Side-chain chemistry of a nanobody interface with a Bacillaceae general stress protein

The site considered here, on a general stress protein from Bacillaceae, posed a problem of mixed chemistry. Loops offering small nonpolar surfaces and hydrogen-bonding groups lay beside a helical region bearing both positive and negative charges. A binder had to cover the former without leaving polar groups unpaired, while accommodating the charges of the latter. The structures and binding changes described below were all computed, and none was measured experimentally.

The target sequence was: MNIQQLQSQKDFEQALETNEQFFLLKHSLTCPISSTAKQAYERFAETTRTPTYILHVQEARDLSQQIANSHDVKHESPQILQFKDHEVVWHTSHWNITPDSLERADDQS

The starting nanobody, numbered sequentially along its chain, was: QVQLQESGGGLVQPGGSLRLSCAASGSTSSIYGMGWYRQPPGKQREWVATISLAGTAYYADSVKGRFAISRDNAKNTVYLQMNDLKPEDTAVYYCNAEDYDYESWGQGTQVTVSS

In the starting model, binder Y32 in CDR1, T50, S52 and Y58 in CDR2, and Y100 in CDR3 gathered around the target segment from L29 to I33. Binder framework residues Y37, R45, W47 and W105, together with N96, E98 and E103 in CDR3, faced the helical region from target Q58 to Q65. Each variant was built on, and compared with, the baseline, meaning the highest-ranked design at that point.

Benchmarked against the starting design, Y58M/N96Q ranked far lower for predicted binding. Binder Y58 had rested against target L29 and T30, and binder N96 had hydrogen-bonded to target R61. Methionine lacks a flat ring and glutamine carries its amide farther out, so either could have disturbed the fit. The variant could not be placed reliably on the target, leaving its contacts unknown.

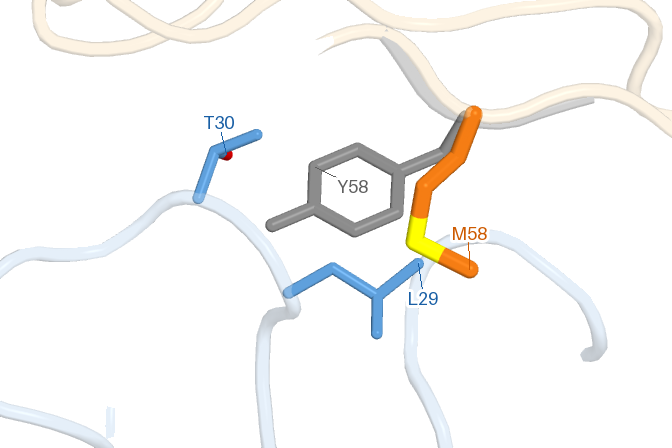
Y58M near target L29 and T30, with the variant superposed on the earlier pose, the old side chain in gray, the new in orange and target residues in blue. The close-ups each come from a single predicted structure, whose polar contacts are dashed; some don't hold up in repeat predictions, and the text doesn't count them.

Y58V/E98Y was judged a large loss for predicted binding. Binder E98 had formed a salt bridge with target R61 and hydrogen bonds to T30 and Q58. Tyrosine removed that charge and added bulk, while valine offered less surface than the ring at binder position 58. With no dependable model of the complex, the two effects could not be separated.

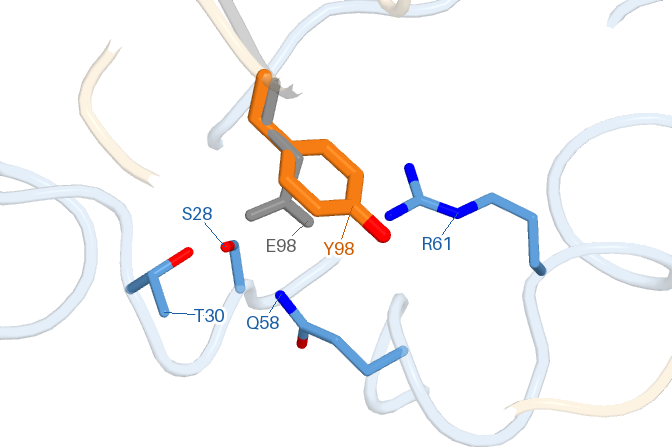
E98Y, superposed on the earlier pose, among target S28, T30, Q58 and R61.

With E98D/E103S, predicted affinity was neither appreciably raised nor lowered, and the baseline was kept. The shorter binder D98 retained the salt bridge to target R61 but gave up the hydrogen bonds to T30 and Q58. Binder E103 had paired with R61 and hydrogen-bonded to target Q65, whereas serine made only a hydrogen bond to R61. Some peripheral contacts also disappeared, so the contacts alone did not explain the even result.

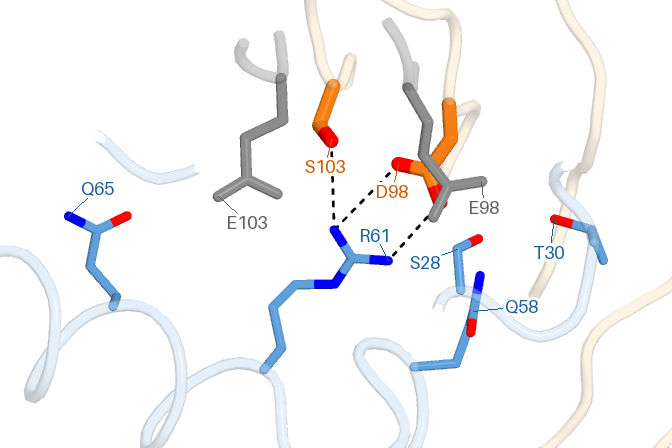
E98D/E103S with target S28, T30, Q58, R61 and Q65.

Measured by computed binding, Y32F/D99S ranked above the starting design and became the baseline. Binder Y32 had lain against target T30, C31 and P32 and hydrogen-bonded to S77. Phenylalanine covered the same residues and met S77 through nonpolar contact, while binder E98 gained a hydrogen bond to target S28. Binder position 99 only grazed S77 before and after. Shedding a hydroxyl that was costly to bury may have helped, as may removing a negative charge from CDR3.

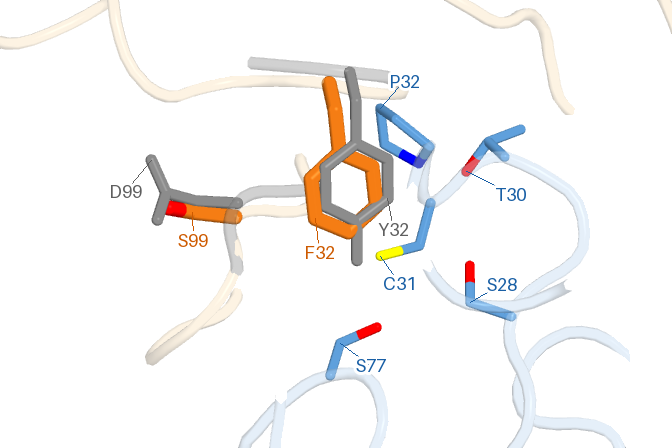
Y32F/D99S with target S28, T30, C31, P32 and S77.

F32Y/E103D counted as a loss for predicted binding. The restored binder tyrosine still covered target T30 to P32 but no longer reached S77. Binder D103 kept the salt bridge to target R61 and lost glutamate's contacts with Q65, presumably for lack of length. The hydrogen bonds from binder E98 to target S28 and from the binder Y100 backbone to target H94 also lapsed.

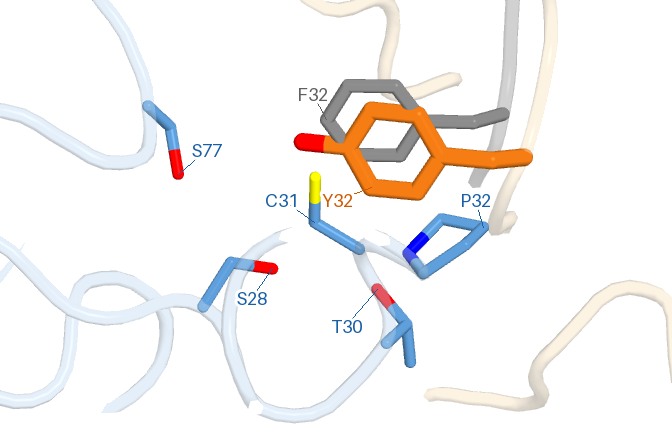
F32Y beside target T30, C31, P32 and S77.

With D101W/Y102F, predicted affinity rose, and both mutations were carried forward. Binder D101 had sat at the edge of target K74, H75 and E76, and in the starting model had been close to the like charge of E76. Tryptophan lay against target H94, and its backbone hydrogen-bonded to K74. Binder position 102 merely brushed target H75 with either ring. The contacts therefore pointed to the exchange of an acid for a broad aromatic surface, although that mutation was not tested alone.

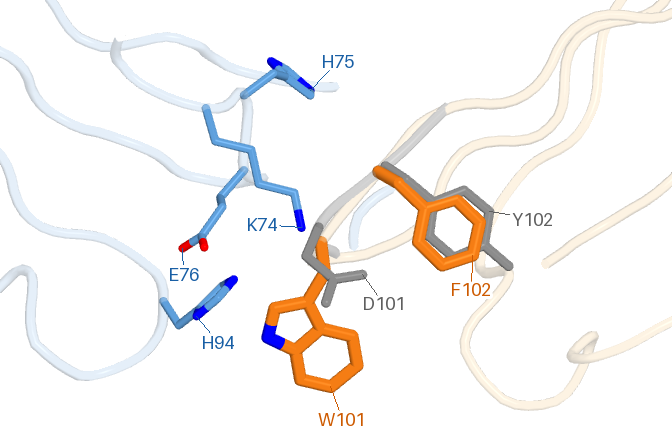
D101W/Y102F with target K74, H75, E76 and H94.

Set against this baseline, F32M/S52N ranked much lower for predicted binding. Binder M32 stayed on target T30 to P32 but lost S77, and binder N52 made only glancing contact where serine had fitted against T30. Binder T50 and Y58 also lost T30, and N96 lost its hydrogen bond to target R61. The larger asparagine may have pushed CDR2 away, or the flexible methionine may have supported the target loop less well than a ring.

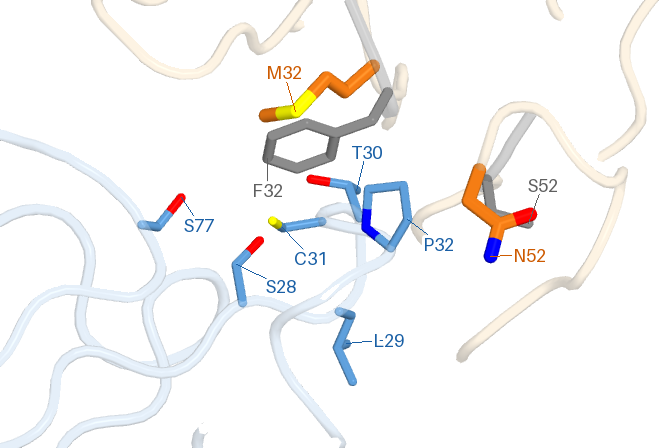
F32M/S52N with target L29, T30, C31, P32 and S77.

S52L/Y100H proved a large setback for predicted binding. Binder L52 still touched target T30, although Y58 no longer did. Binder Y100 had spanned target C31, P32, I33 and H94, with backbone hydrogen bonds to S77 and H94. Histidine preserved those bonds and added one to the S77 backbone, but lost C31. The extra bond apparently could not offset a smaller, more polar ring, crowding in CDR2, or both.

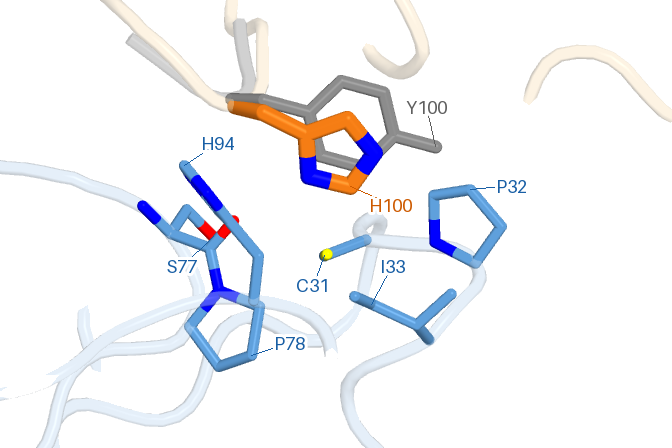
Y100H among target C31, P32, I33, S77 and H94.

With F32Y/W101F, expected affinity fell sharply. Binder Y32 traded nonpolar contact with target S77 for a hydrogen bond. Binder F101 remained against target H94, but the backbone hydrogen bond to K74 was gone, as was the bond from binder E98 to target S28. The smaller ring may have held CDR3 differently, though the returning hydroxyl could also have been responsible.

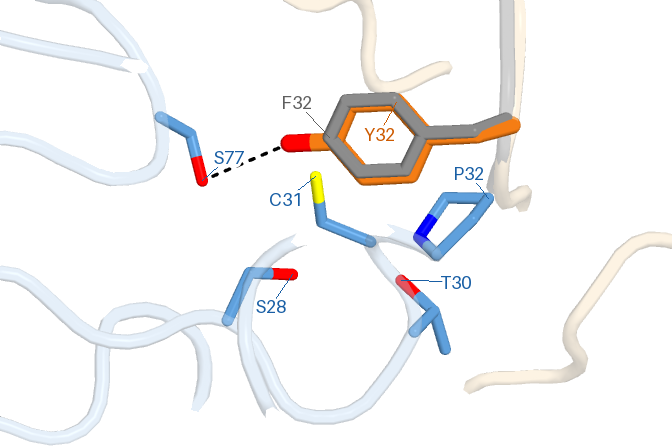
F32Y with target S28, T30, C31, P32 and S77.

Compared with the baseline, N96R/Y100P ranked far lower for modelled binding. Binder N96 had hydrogen-bonded to target R61, and arginine instead placed a positive charge beside it. Binder P100 kept no stable contact with the target. Proline lacks both the aromatic ring and the backbone amide hydrogen, which plausibly undid the packing and backbone pairing of Y100 together.

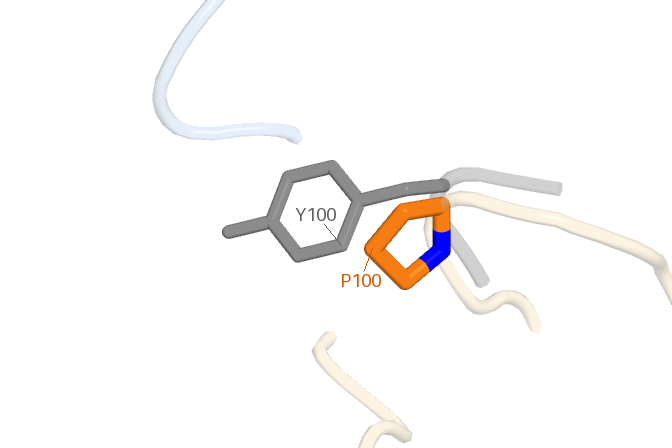
Y100P, with the earlier binder superposed on the new pose and no target residue near enough to be drawn.

E98D was judged a gain for predicted binding and entered the baseline. Binder E98 had hydrogen-bonded to target S28, T30 and Q58 and both touched and paired with R61. Aspartate kept only the salt bridge, and binder N96 lost its hydrogen bond to R61. The contacts thus did not account for the gain, although a shorter acid might pay less to be ordered and buried. The neutral result of E98D/E103S could have reflected an offsetting cost of E103S or the different background.

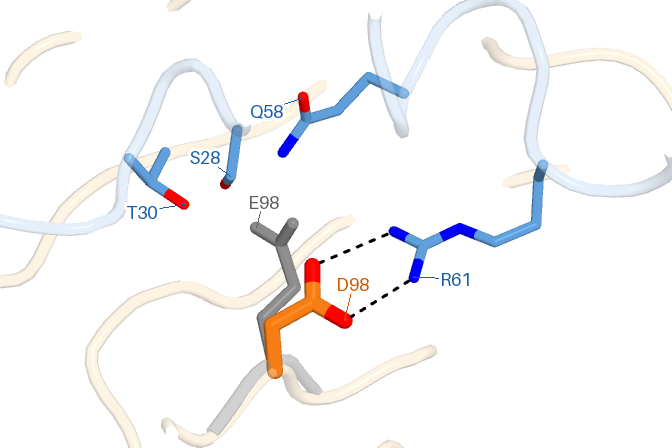
E98D with target S28, T30, Q58 and R61.

With Y58W/D98Y, predicted affinity was greatly lowered. Tyrosine removed the acid through which binder position 98 had paired with target R61, and tryptophan enlarged the binder ring that had covered target L29 and T30. No trustworthy arrangement of the complex emerged, so lost charge and excess bulk both remained possible causes.

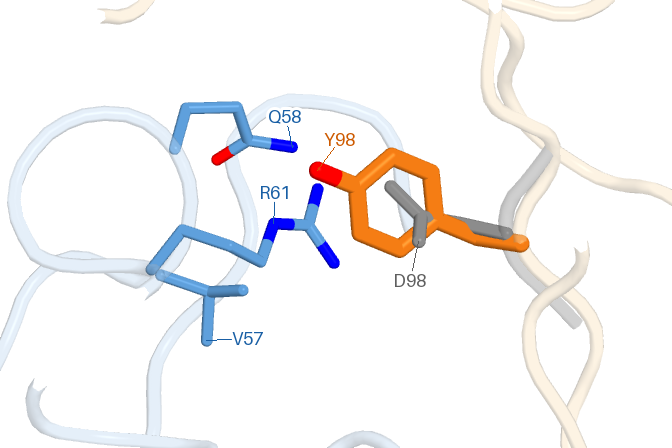
D98Y, superposed on the earlier pose, near target V57, Q58 and R61.

Benchmarked against the baseline, T50Y ranked far lower for predicted binding. Binder T50 had sat against both target T30 and Q58, where the loop and helical region met. The variant's position on the target was uncertain, but this single mutation suggested that the junction had too little room for an aromatic ring.

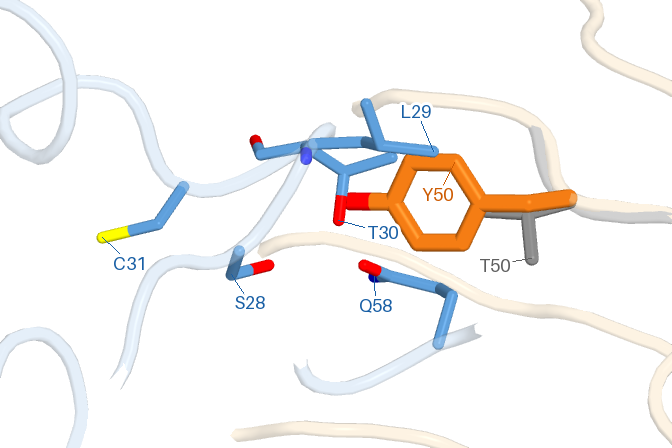
T50Y, superposed on the earlier pose, among target S28, L29, T30, C31 and Q58.

G33S/Y100L amounted to a loss for predicted binding. Binder G33 in CDR1 had hardly reached target T30, whereas serine touched it and formed a hydrogen bond. Binder L100 kept the backbone bonds and the contacts with target I33 and H94, but left C31 and P32 uncovered. Elsewhere, binder F32 gained target S28 and binder W47 lost target L29. The reduced coverage by leucine may have outweighed the new contacts.

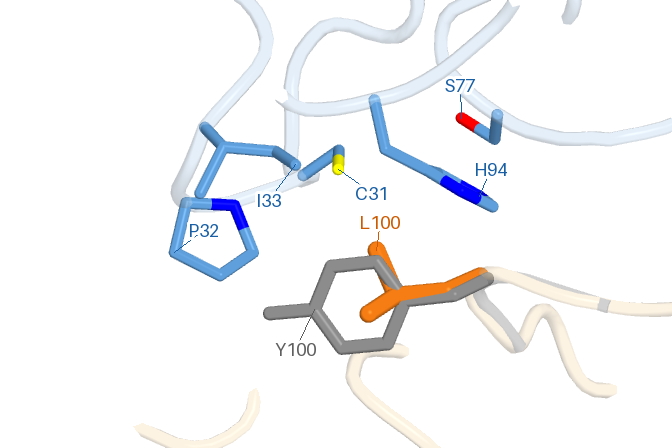
Y100L with target C31, P32, I33, S77 and H94.

With Y58L/D98G, expected affinity dropped steeply. Leucine replaced the flat binder ring over target L29 and T30 with a branched chain, while glycine removed the partner of target R61 and probably loosened CDR3. The complex could not be modelled with confidence, so neither mutation could be singled out.

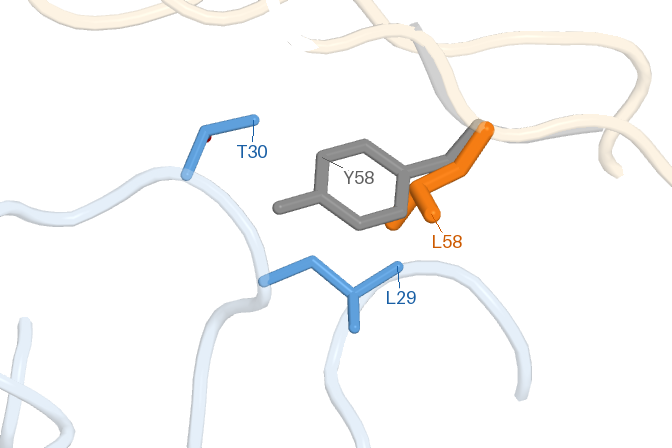
Y58L, superposed on the earlier pose, beside target L29 and T30.

Relative to the baseline, F32Y/I51L ranked much lower for computed binding. Binder Y32 lost contact with target S77, while binder position 51 in CDR2 remained marginal to target T30. Backbone hydrogen bonds from binder Y100 to target S77 and from binder W101 to target K74 also disappeared. Either the hydroxyl or altered packing beneath CDR2 may have shifted the binder's loops.

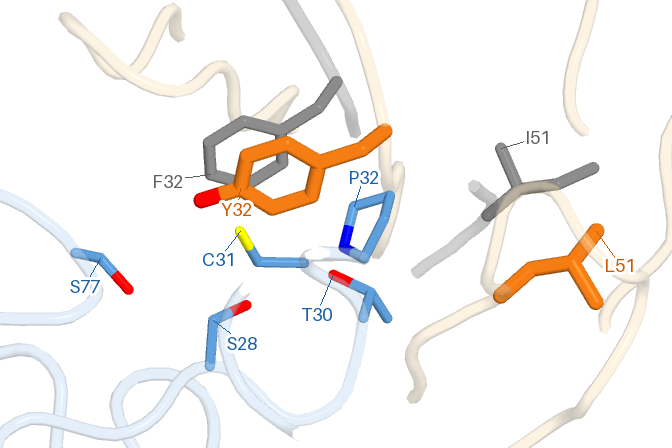
F32Y/I51L with target T30, C31, P32 and S77.

F32Y/Y100H was judged a severe loss for predicted binding. Both new binder side chains hydrogen-bonded to target S77, yet H100 lost tyrosine's contacts with target C31 and P32. Binder Y58 also lost target T30, and W101 its bond to target K74. Added polar bonds again appeared to be a poor exchange for aromatic coverage of this loop.

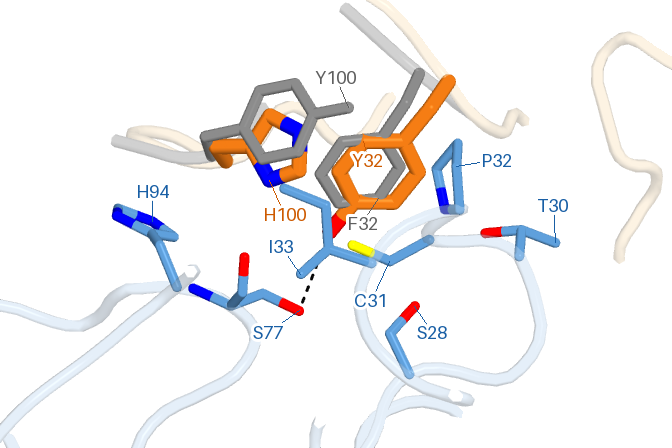
F32Y/Y100H among target T30, C31, P32, I33, S77 and H94.

With D98S/Y100K, predicted affinity was strongly reduced. Neither new residue held a lasting contact, so the salt bridge from binder position 98 to target R61 and all the interactions of Y100 were lost. Binder R45 also parted from target D62 and Q65. Removing the acid while placing a charged chain at a largely nonpolar patch probably destabilized the interface as a whole.

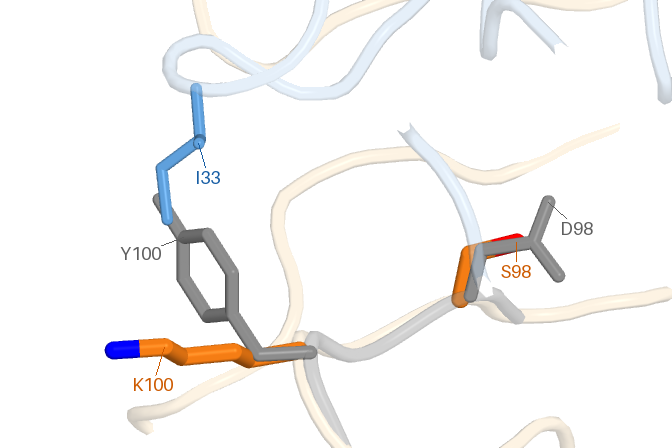
D98S/Y100K, with the earlier binder superposed on the new pose and target I33 drawn.

The best design overall carried Y32F/E98D/D99S/D101W/Y102F. It ranked far above the starting nanobody for predicted binding, and its interface was modelled with confidence.

Its sequence was: QVQLQESGGGLVQPGGSLRLSCAASGSTSSIFGMGWYRQPPGKQREWVATISLAGTAYYADSVKGRFAISRDNAKNTVYLQMNDLKPEDTAVYYCNADSYWFESWGQGTQVTVSS

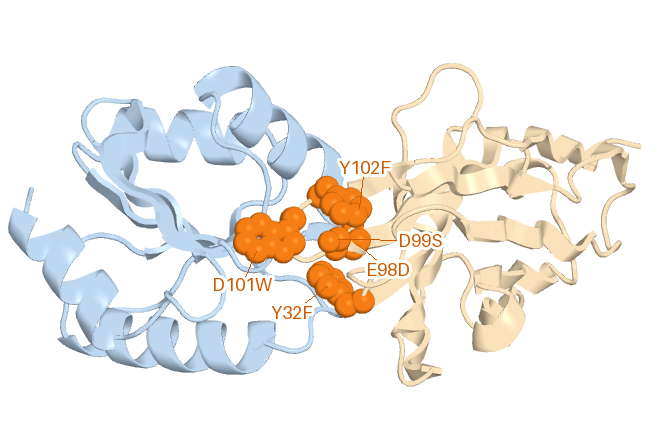
The final complex, with the target in pale blue, the binder in pale orange and side chains differing from the start as orange spheres.

Taken together, the predictions favored aromatic coverage of the target loops: binder F32 over target T30 to P32 and S77, Y58 over L29 and T30, Y100 across C31 to I33 and H94, and W101 against H94. The backbones of binder positions 100 and 101 secured this region through target S77, H94 and K74. Compact residues were favored at binder positions 50 and 52, next to target T30. Along the helical region, the predictions favored an acid at binder position 98, preferably aspartate, for target R61, and retained E103, which reached both R61 and Q65. Binder Y37, R45, W47 and W105 completed this face but were never varied.

The changes to avoid were bulk at binder position 50, loss of the acid at 98, a positive charge facing target R61, and replacement of the rings at 58 and 100. Tyrosine at binder position 32 also accompanied a loss each time it was restored. Because most mutations were made in pairs, these preferences were largely inferences, and only those concerning T50Y and E98D rested on isolated changes.